Q: How does a binder grip a surface made of loops, where greasy methionine and phenylalanine side chains lie among polar groups that need partners once water is displaced? The target is a blue (type 1) copper domain-containing protein from Bacteroidota, and the binder is a nanobody.

Target: MFVMKKNFYVVVLFISLATIASCSKKNTYSSSGGSNNPPAGSNAVTMSGMAFNPTNISVTVGTTVTWTNNDAMSHTVTSNDGTSFNSGTIAAGSTFSFKFMTAGTYAYHCTFHAGMTGTVVVTP

Starting nanobody: QVQLVESGGGLVQAGGSLRLSCAASGSLSSVIAAGWYRQAPGKERELVAAIDSDGSTDYADSVKGRFTISRDNAKNTVYLQMNSLKPEDTAVYYCNFVDEDDGTLNDPIYHYWGKGTPVTVSS

Computed backbone of the complex, before any changes:
């Protein structure tokens, strides 16, 4: 029986000198017609209000997507195909990350709450 | 074999209150979550409130501060106290139980749904 080794990530935020106040952000990385992908927030999904926010994201192959549970209840990030990813239970305040190495559309859901669904579109 | 029966719906004036109940009958193995959903005419069904087996609760933003979910595990019953009702709360309300059946290899998580109880909030 294999014991899962837990990786405890402590995100240490370095508060460096705030020297940037005025950079207008041109934040579009288009594929065809895509004018709004992907700034730093587009590879991050928040579970709040019993929903995935954003519900749908698009990333390129090799991108790690991180889900953060901001609800008081537990959630899961479970791929609809049954094989690509399954977070198990994500407790309040915890995260789940997955690195997408294959292009495709990955629909997923929370197994605890019907209708709590989302997608990750992975482009080459 | 598992049946969910909602009660407590009806017609109420705006600003009023209703208390919904949902009792489960039959054999449940391990209820890991329960909740209330609603569907207004022409809209998709939405999650309103949920409660986990550890008693943690969450609510849709539109009902926070007005609605309270609670449960009685001994009676397999979940409640929704709805206060300060608005016409926008008009919908059919459905209860849901999520049961973990550890004897099923194909689908260990099973959702049970009630038939719905209508709530109408008149202005």
């Amino acid at each position: 029986m294999f014991v899962m080794k837990k990786n405890f990530y402590v995100v240490v935020l370095f508060i460096s000198l705030a020297t940037i106040a005025s950079c207008s952000k041109k934040n579009t990385y288009s594929s065809s017609g895509g004018s709004n992908n992907p700034p730093a927030g587009s590879n991050a999904v928040t579970m709040s209000g019993m929903a995935f926010n954003p519900t749908n994201i698009s990333v390129t192959v090799g991108t790690t997507v991180t889900w953060t549970n901001n609800d008081a209840m537990s959630h899961t990030v479970t791929s609809n195909d049954g094989t690509s990813f399954n977070s198990g239970t994500i407790a309040a305040g915890s995260t789940f990350s997955f690195k997408f190495m294959t292009a495709g559309t990955y629909a997923y859901h929370c197994t605890f709450h019907a209708g709590m669904t989302g997608t990750v579109v992975v482009t080459p | 074999q598992v049946q969910l029966v909602e009660s407590g719906g009806g017609l109420v004036q705006a600003g009023g209150s209703l208390r919904l109940s949902c009792a489960a009958s039959g054999s449940l193995s391990s209820v890991i979550a329960a909740g209330w959903y609603r569907q207004a005419p022409g809209k998709e069904r939405e999650l309103v409130a949920a409660i986990d087996s550890d008693g943690s609760t969450d609510y849709a933003d539109s009902v926070k501060g007005r609605f309270t979910i609670s449960r009685d595990n001994a009676k397999n019953t979940v409640y929704l106290q709805m206060n300060s009702l608005k016409p926008e709360d008009t919908a059919v309300y459905y209860c849901n139980f999520v049961d973990e059946d550890d004897g099923t290899l194909n689908d260990p998580i099973y959702h049970y749904w009630g038939k719905g109880t209508p709530v109408t909030v008149s202005s």

A: It has to cover the greasy parts without stranding the polar ones. All structures here are computed, and every change in binding is a model's estimate, not a measurement. Numbering is sequential along each chain, not by antibody convention. Each round alters the template, the best nanobody so far.

Q: The binder's Val98, in CDR3, grazes the target's Thr111 and Phe112. Is predicted binding weaker or stronger with Val98Trp?

A: Weaker. The model cannot place the variant reliably, perhaps because the indole is too bulky for this spot.

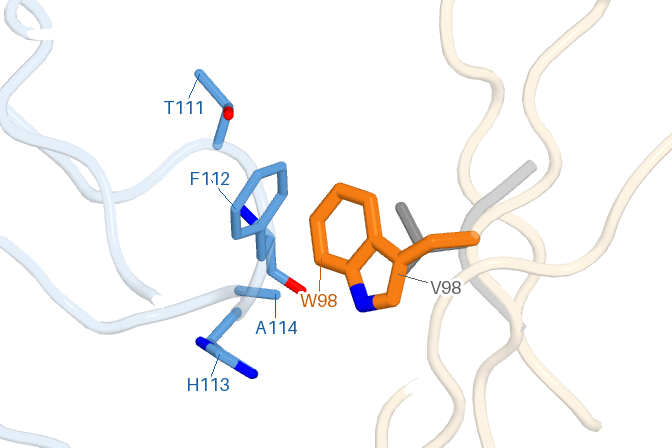
Val98Trp near target Thr111, Phe112, His113 and Ala114, with the old side chain gray, the new one orange and the target blue. Dashes in these pictures mark polar contacts in a single prediction; the text goes by what most predictions agree on, which may be fewer bonds.

Q: The binder's His111, in CDR3, hydrogen-bonds to the backbone of target Thr111. Does His111Ala help or hurt the prediction?

A: It hurts, and the pose becomes uncertain. A methyl group cannot supply that hydrogen bond, which may explain the loss.

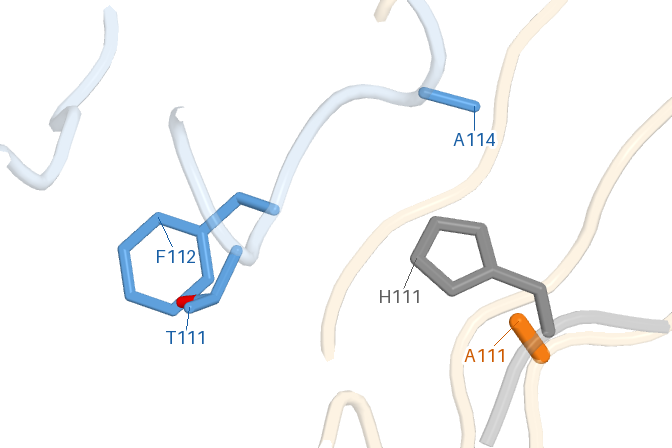
His111Ala near target Thr111, Phe112 and Ala114.

Q: In CDR2, Ala50 rests on target Met73. Asp58 touches target Met50, Asp71, Ala72 and Met73, hydrogen-bonding to the backbone of the last two. Ala50Ser/Asp58Phe/His111Asp: keep or toss?

A: Toss; predicted binding worsens, with no dependable pose. Losing the histidine again may contribute, but the substitutions cannot be separated.

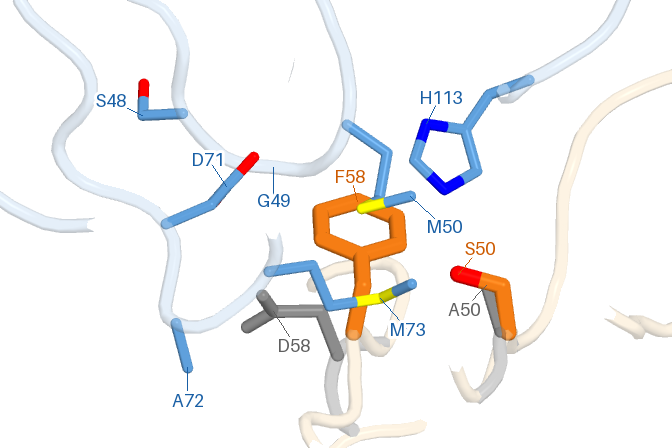
Asp58Phe and Ala50Ser near target Met50, Asp71, Ala72 and Met73.

Q: Ile51, in CDR2, only brushes target Met73. Weaker or stronger with Ile51Leu?

A: Predicted weaker, with the placement unresolved. So light a contact does not explain the result.

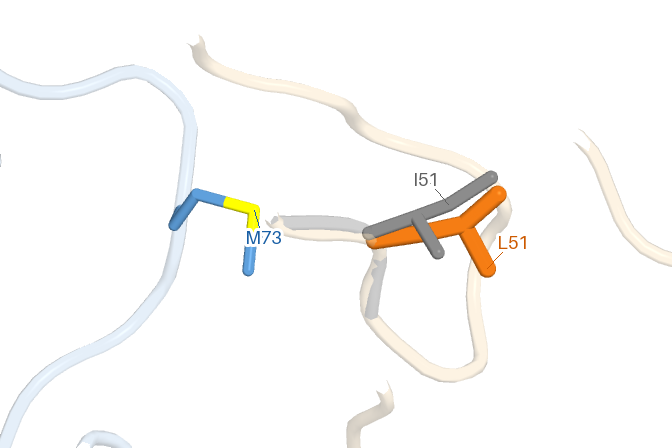
Ile51Leu near target Met73.

Q: The binder's Asp58 makes its backbone hydrogen bonds close to the like charge of target Asp71. Does Asp58Tyr alone help or hurt?

A: It helps in the prediction and becomes the template. The binder shifts, and tyrosine lies against target Gly49 and Met50. An aromatic face on methionine, with the repulsion gone, plausibly outweighs the lost hydrogen bonds.

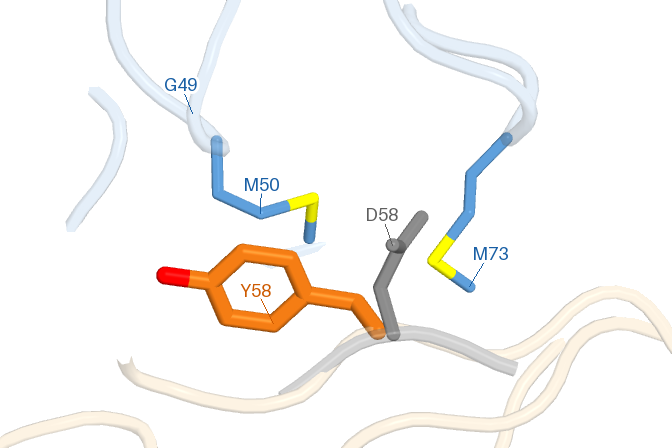
Asp58Tyr near target Gly49, Met50 and Met73.

Q: Asp52, in CDR2, now touches target Met73 and hydrogen-bonds to the Ser74 backbone. In CDR3, Asp102 forms a salt bridge with target Lys5, and Ile109 skims target Thr111 and Phe112. Leu28, in CDR1, has no stable partner. Keep or toss Leu28Met/Asp52Glu/Asp102Tyr/Ile109Met?

A: Toss; modelled binding worsens and no clear pose emerges. Tyrosine cannot make the salt bridge and glutamate may overreach Ser74, but neither is tested alone.

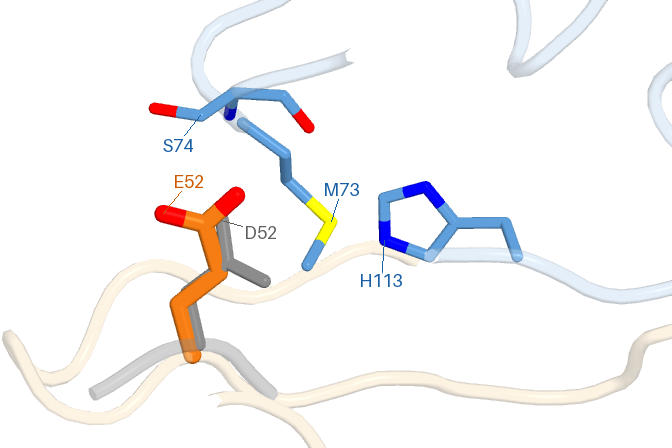
Asp52Glu near target Met73, Ser74 and His113.

Q: The binder's Tyr58 covers target Gly49 and Met50. Weaker or stronger with Tyr58Asn?

A: Much weaker, by prediction, and the docking is uncertain. Asparagine is also neutral, so tyrosine's advantage probably involves its ring as well as its lack of charge.

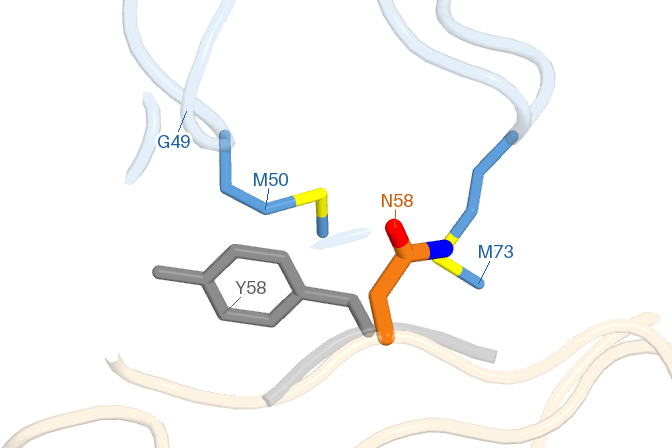
Tyr58Asn near target Gly49, Met50 and Met73.

Q: Ile32, in CDR1, leans on target Phe112. Does Ile32Asn help or hurt?

A: It hurts predicted binding badly, leaving no trustworthy pose. A polar amide is likely a poor replacement for hydrocarbon against that ring.

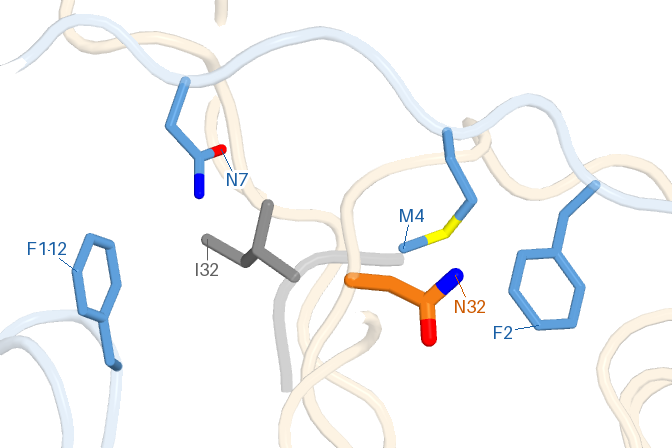
Ile32Asn near target Phe2, Met4, Asn7 and Phe112.

Q: The binder's Asp52 meets target Met73 and Ser74, Asp102 pairs with target Lys5, and Ser53 has no lasting contact. Asp52Gly/Ser53Ala/Asp102Glu: keep or toss?

A: Toss; computed binding falls sharply and the pose is unsettled. The charge at 102 survives while the side chain at 52 disappears, so suspicion falls on the glycine, without proof.

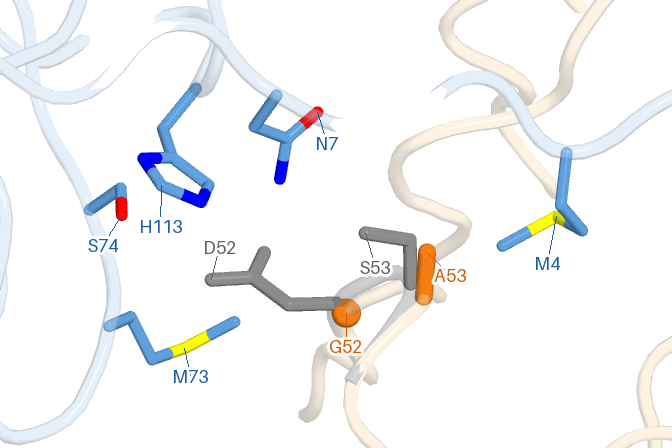
Asp52Gly and Ser53Ala near target Met73, Ser74 and His113.

Q: Leu105, in CDR3, makes no consistent target contact. Weaker or stronger with Leu105Ser?

A: Neither, in the prediction, so the template stays. The pose moves, but serine finds no partner either, suggesting that this side chain matters little.

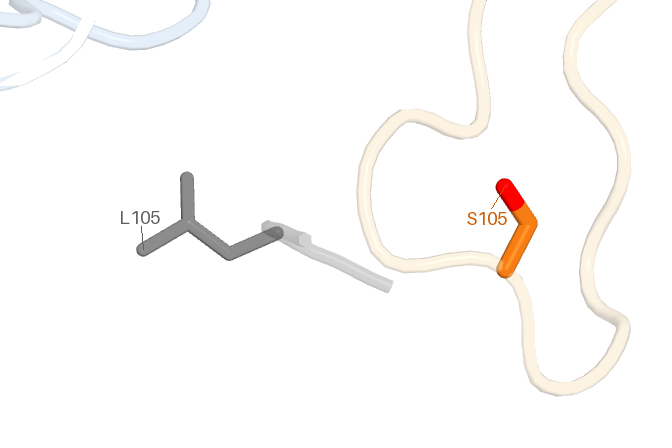
Leu105Ser, with no target residue close enough to be drawn.

Q: Ala33, in CDR1, just reaches target Phe112 and His113. Does Ala33Glu help or hurt?

A: It helps predicted binding and joins the template. Glutamate lies along target Met73 and His113 and hydrogen-bonds to the histidine. As the pose adjusts, the binder's His111 also meets target Phe112. The longer side chain seems to fill a gap while offering the imidazole a polar partner.

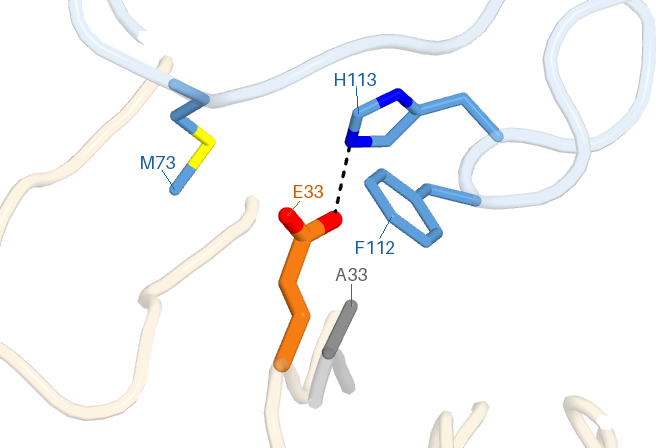
Ala33Glu near target Met73, Phe112 and His113.

Q: In CDR3, Glu100, Asp101, Leu105 and Asn106 all lack regular target contacts. Keep or toss Glu100Asp/Asp101Pro/Leu105Gly/Asn106Thr?

A: Keep; modelled binding improves, making this the template. In a shifted pose, the backbones of Gly105 and the unchanged Thr104 hydrogen-bond to target Thr89, which Asp100 grazes. Thr106 rests on target Asn86 and Ile109 on target Thr111, while Tyr58 leaves target Gly49. Pro101 has no steady partner. Proline and glycine may reshape the loop, though no substitution can take sole credit.

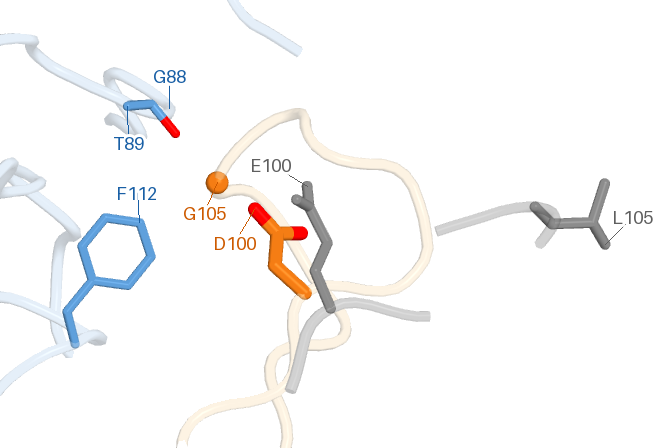
Leu105Gly and Glu100Asp near target Gly88, Thr89 and Phe112.

Q: The binder's Ser56, in CDR2, now brushes target Met73, Thr104 bonds through its backbone to target Thr89, and Asp107 skims target Asn86. Weaker or stronger with Ser56Ile/Thr104Ser/Asp107Gly?

A: Predicted stronger, and all three are carried forward. The pose shifts, Ile56 settles on target Ala72, and Ser104 keeps the Thr89 bonds. Gly107 has no firm contact and Gly105 loses its bond, but Thr106 gains a backbone hydrogen bond to target Asn86 and touches Gly88. Added nonpolar contact and a better-seated loop may both contribute.

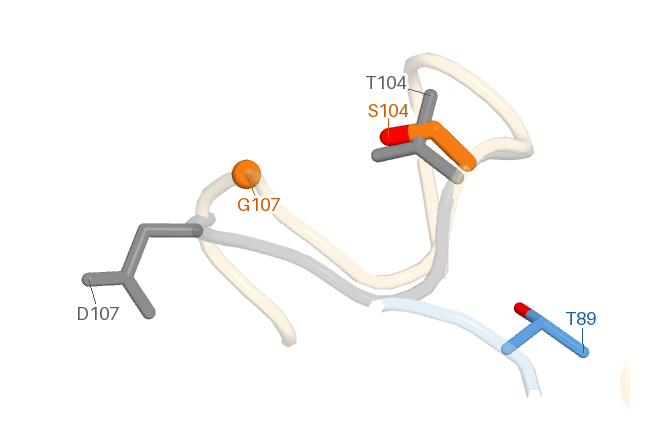
Thr104Ser and Asp107Gly near target Thr89.

Q: The binder's Glu33 engages target Met73 and His113, Ile56 covers Ala72, Tyr58 covers Met50, and Thr106 holds Asn86 and Gly88. Does Glu33Leu/Ile56Ser/Tyr58Asp/Thr106Asn help or hurt?

A: It hurts greatly in the prediction, and the binder has no convincing placement. Three positions revert to their starting residues and leucine cannot hydrogen-bond to His113, so several losses probably combine.

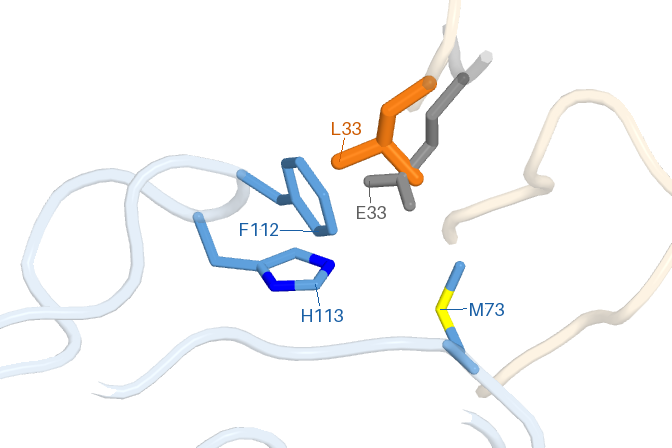
Glu33Leu near target Met73, Phe112 and His113.

Q: Glu33, Tyr58 and Thr106 have those same partners, and the binder's Ile109 sits on target Thr111 and Phe112. Glu33Ile/Tyr58Ile/Thr106Lys/Ile109Thr: keep or toss?

A: Toss; predicted binding is far worse. Ile33 touches target Met73, Phe112 and His113, but without the hydrogen bond. Ile58 reaches target Met50, Asp71 and Met73, and Lys106 keeps the earlier contacts and adds Ser87. Thr109 and the binder's His111 both lose target Phe112, and Asp52 loses Met73. The new contacts apparently cannot repay those losses, though no single cause is isolated.

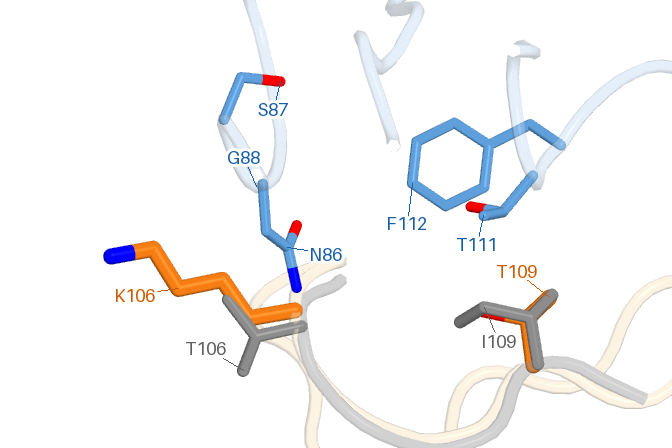
Thr106Lys and Ile109Thr near target Asn86, Ser87, Gly88, Thr111 and Phe112.

Q: In this template, Tyr58 rests only on target Met50. Weaker or stronger with Tyr58Asn here?

A: Again predicted much weaker. The binder moves, and asparagine touches target Met50 and Met73. Reaching methionine seems insufficient, as a small amide lacks the ring's broad nonpolar face.

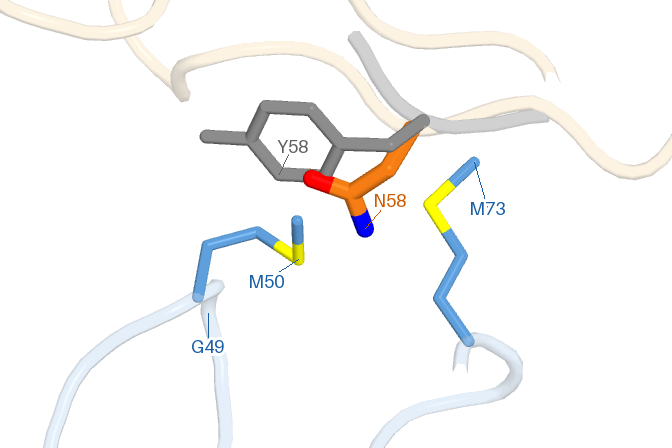
Tyr58Asn near target Gly49, Met50 and Met73.

Q: Which design comes out best overall?

A: The template formed by Ser56Ile/Thr104Ser/Asp107Gly, which also carries Asp58Tyr, Ala33Glu and Glu100Asp/Asp101Pro/Leu105Gly/Asn106Thr. Its predicted binding is far better than the start's, and its interface is modelled with confidence.

Final nanobody: QVQLVESGGGLVQAGGSLRLSCAASGSLSSVIEAGWYRQAPGKERELVAAIDSDGITYYADSVKGRFTISRDNAKNTVYLQMNSLKPEDTAVYYCNFVDDPDGSGTGPIYHYWGKGTPVTVSS

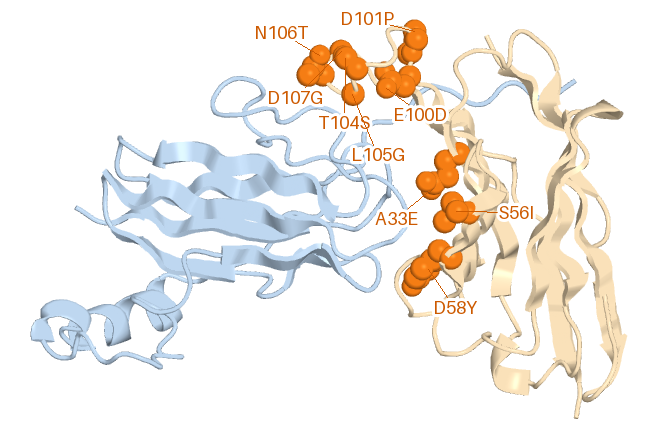
The final complex, with the target pale blue, the binder pale orange and the side chains that differ from the start as orange spheres.

Q: What does this target want from a binder?

A: The predictions favor nonpolar cover for its methionines and Phe112, with well-placed hydrogen bonds alongside. Single substitutions give the clearest support: tyrosine at binder position 58 on target Met50, isoleucine at 32 on Phe112, glutamate at 33 bonding to His113, and histidine at 111 bonding to the Thr111 backbone.

Grouped substitutions more tentatively favor isoleucine at 56 and 109, aspartate at 52, and a CDR3 whose backbone at 104 and 106 meets target Thr89 and Asn86. The framework contributes untested contacts, including Tyr37 and Trp113 on target Ala114 and Leu47 on Met50.

The predictions argue against small polar residues at 32 or 58, alanine at 111, tryptophan at 98 and leucine at 51, and, less certainly, against a purely greasy side chain at 33.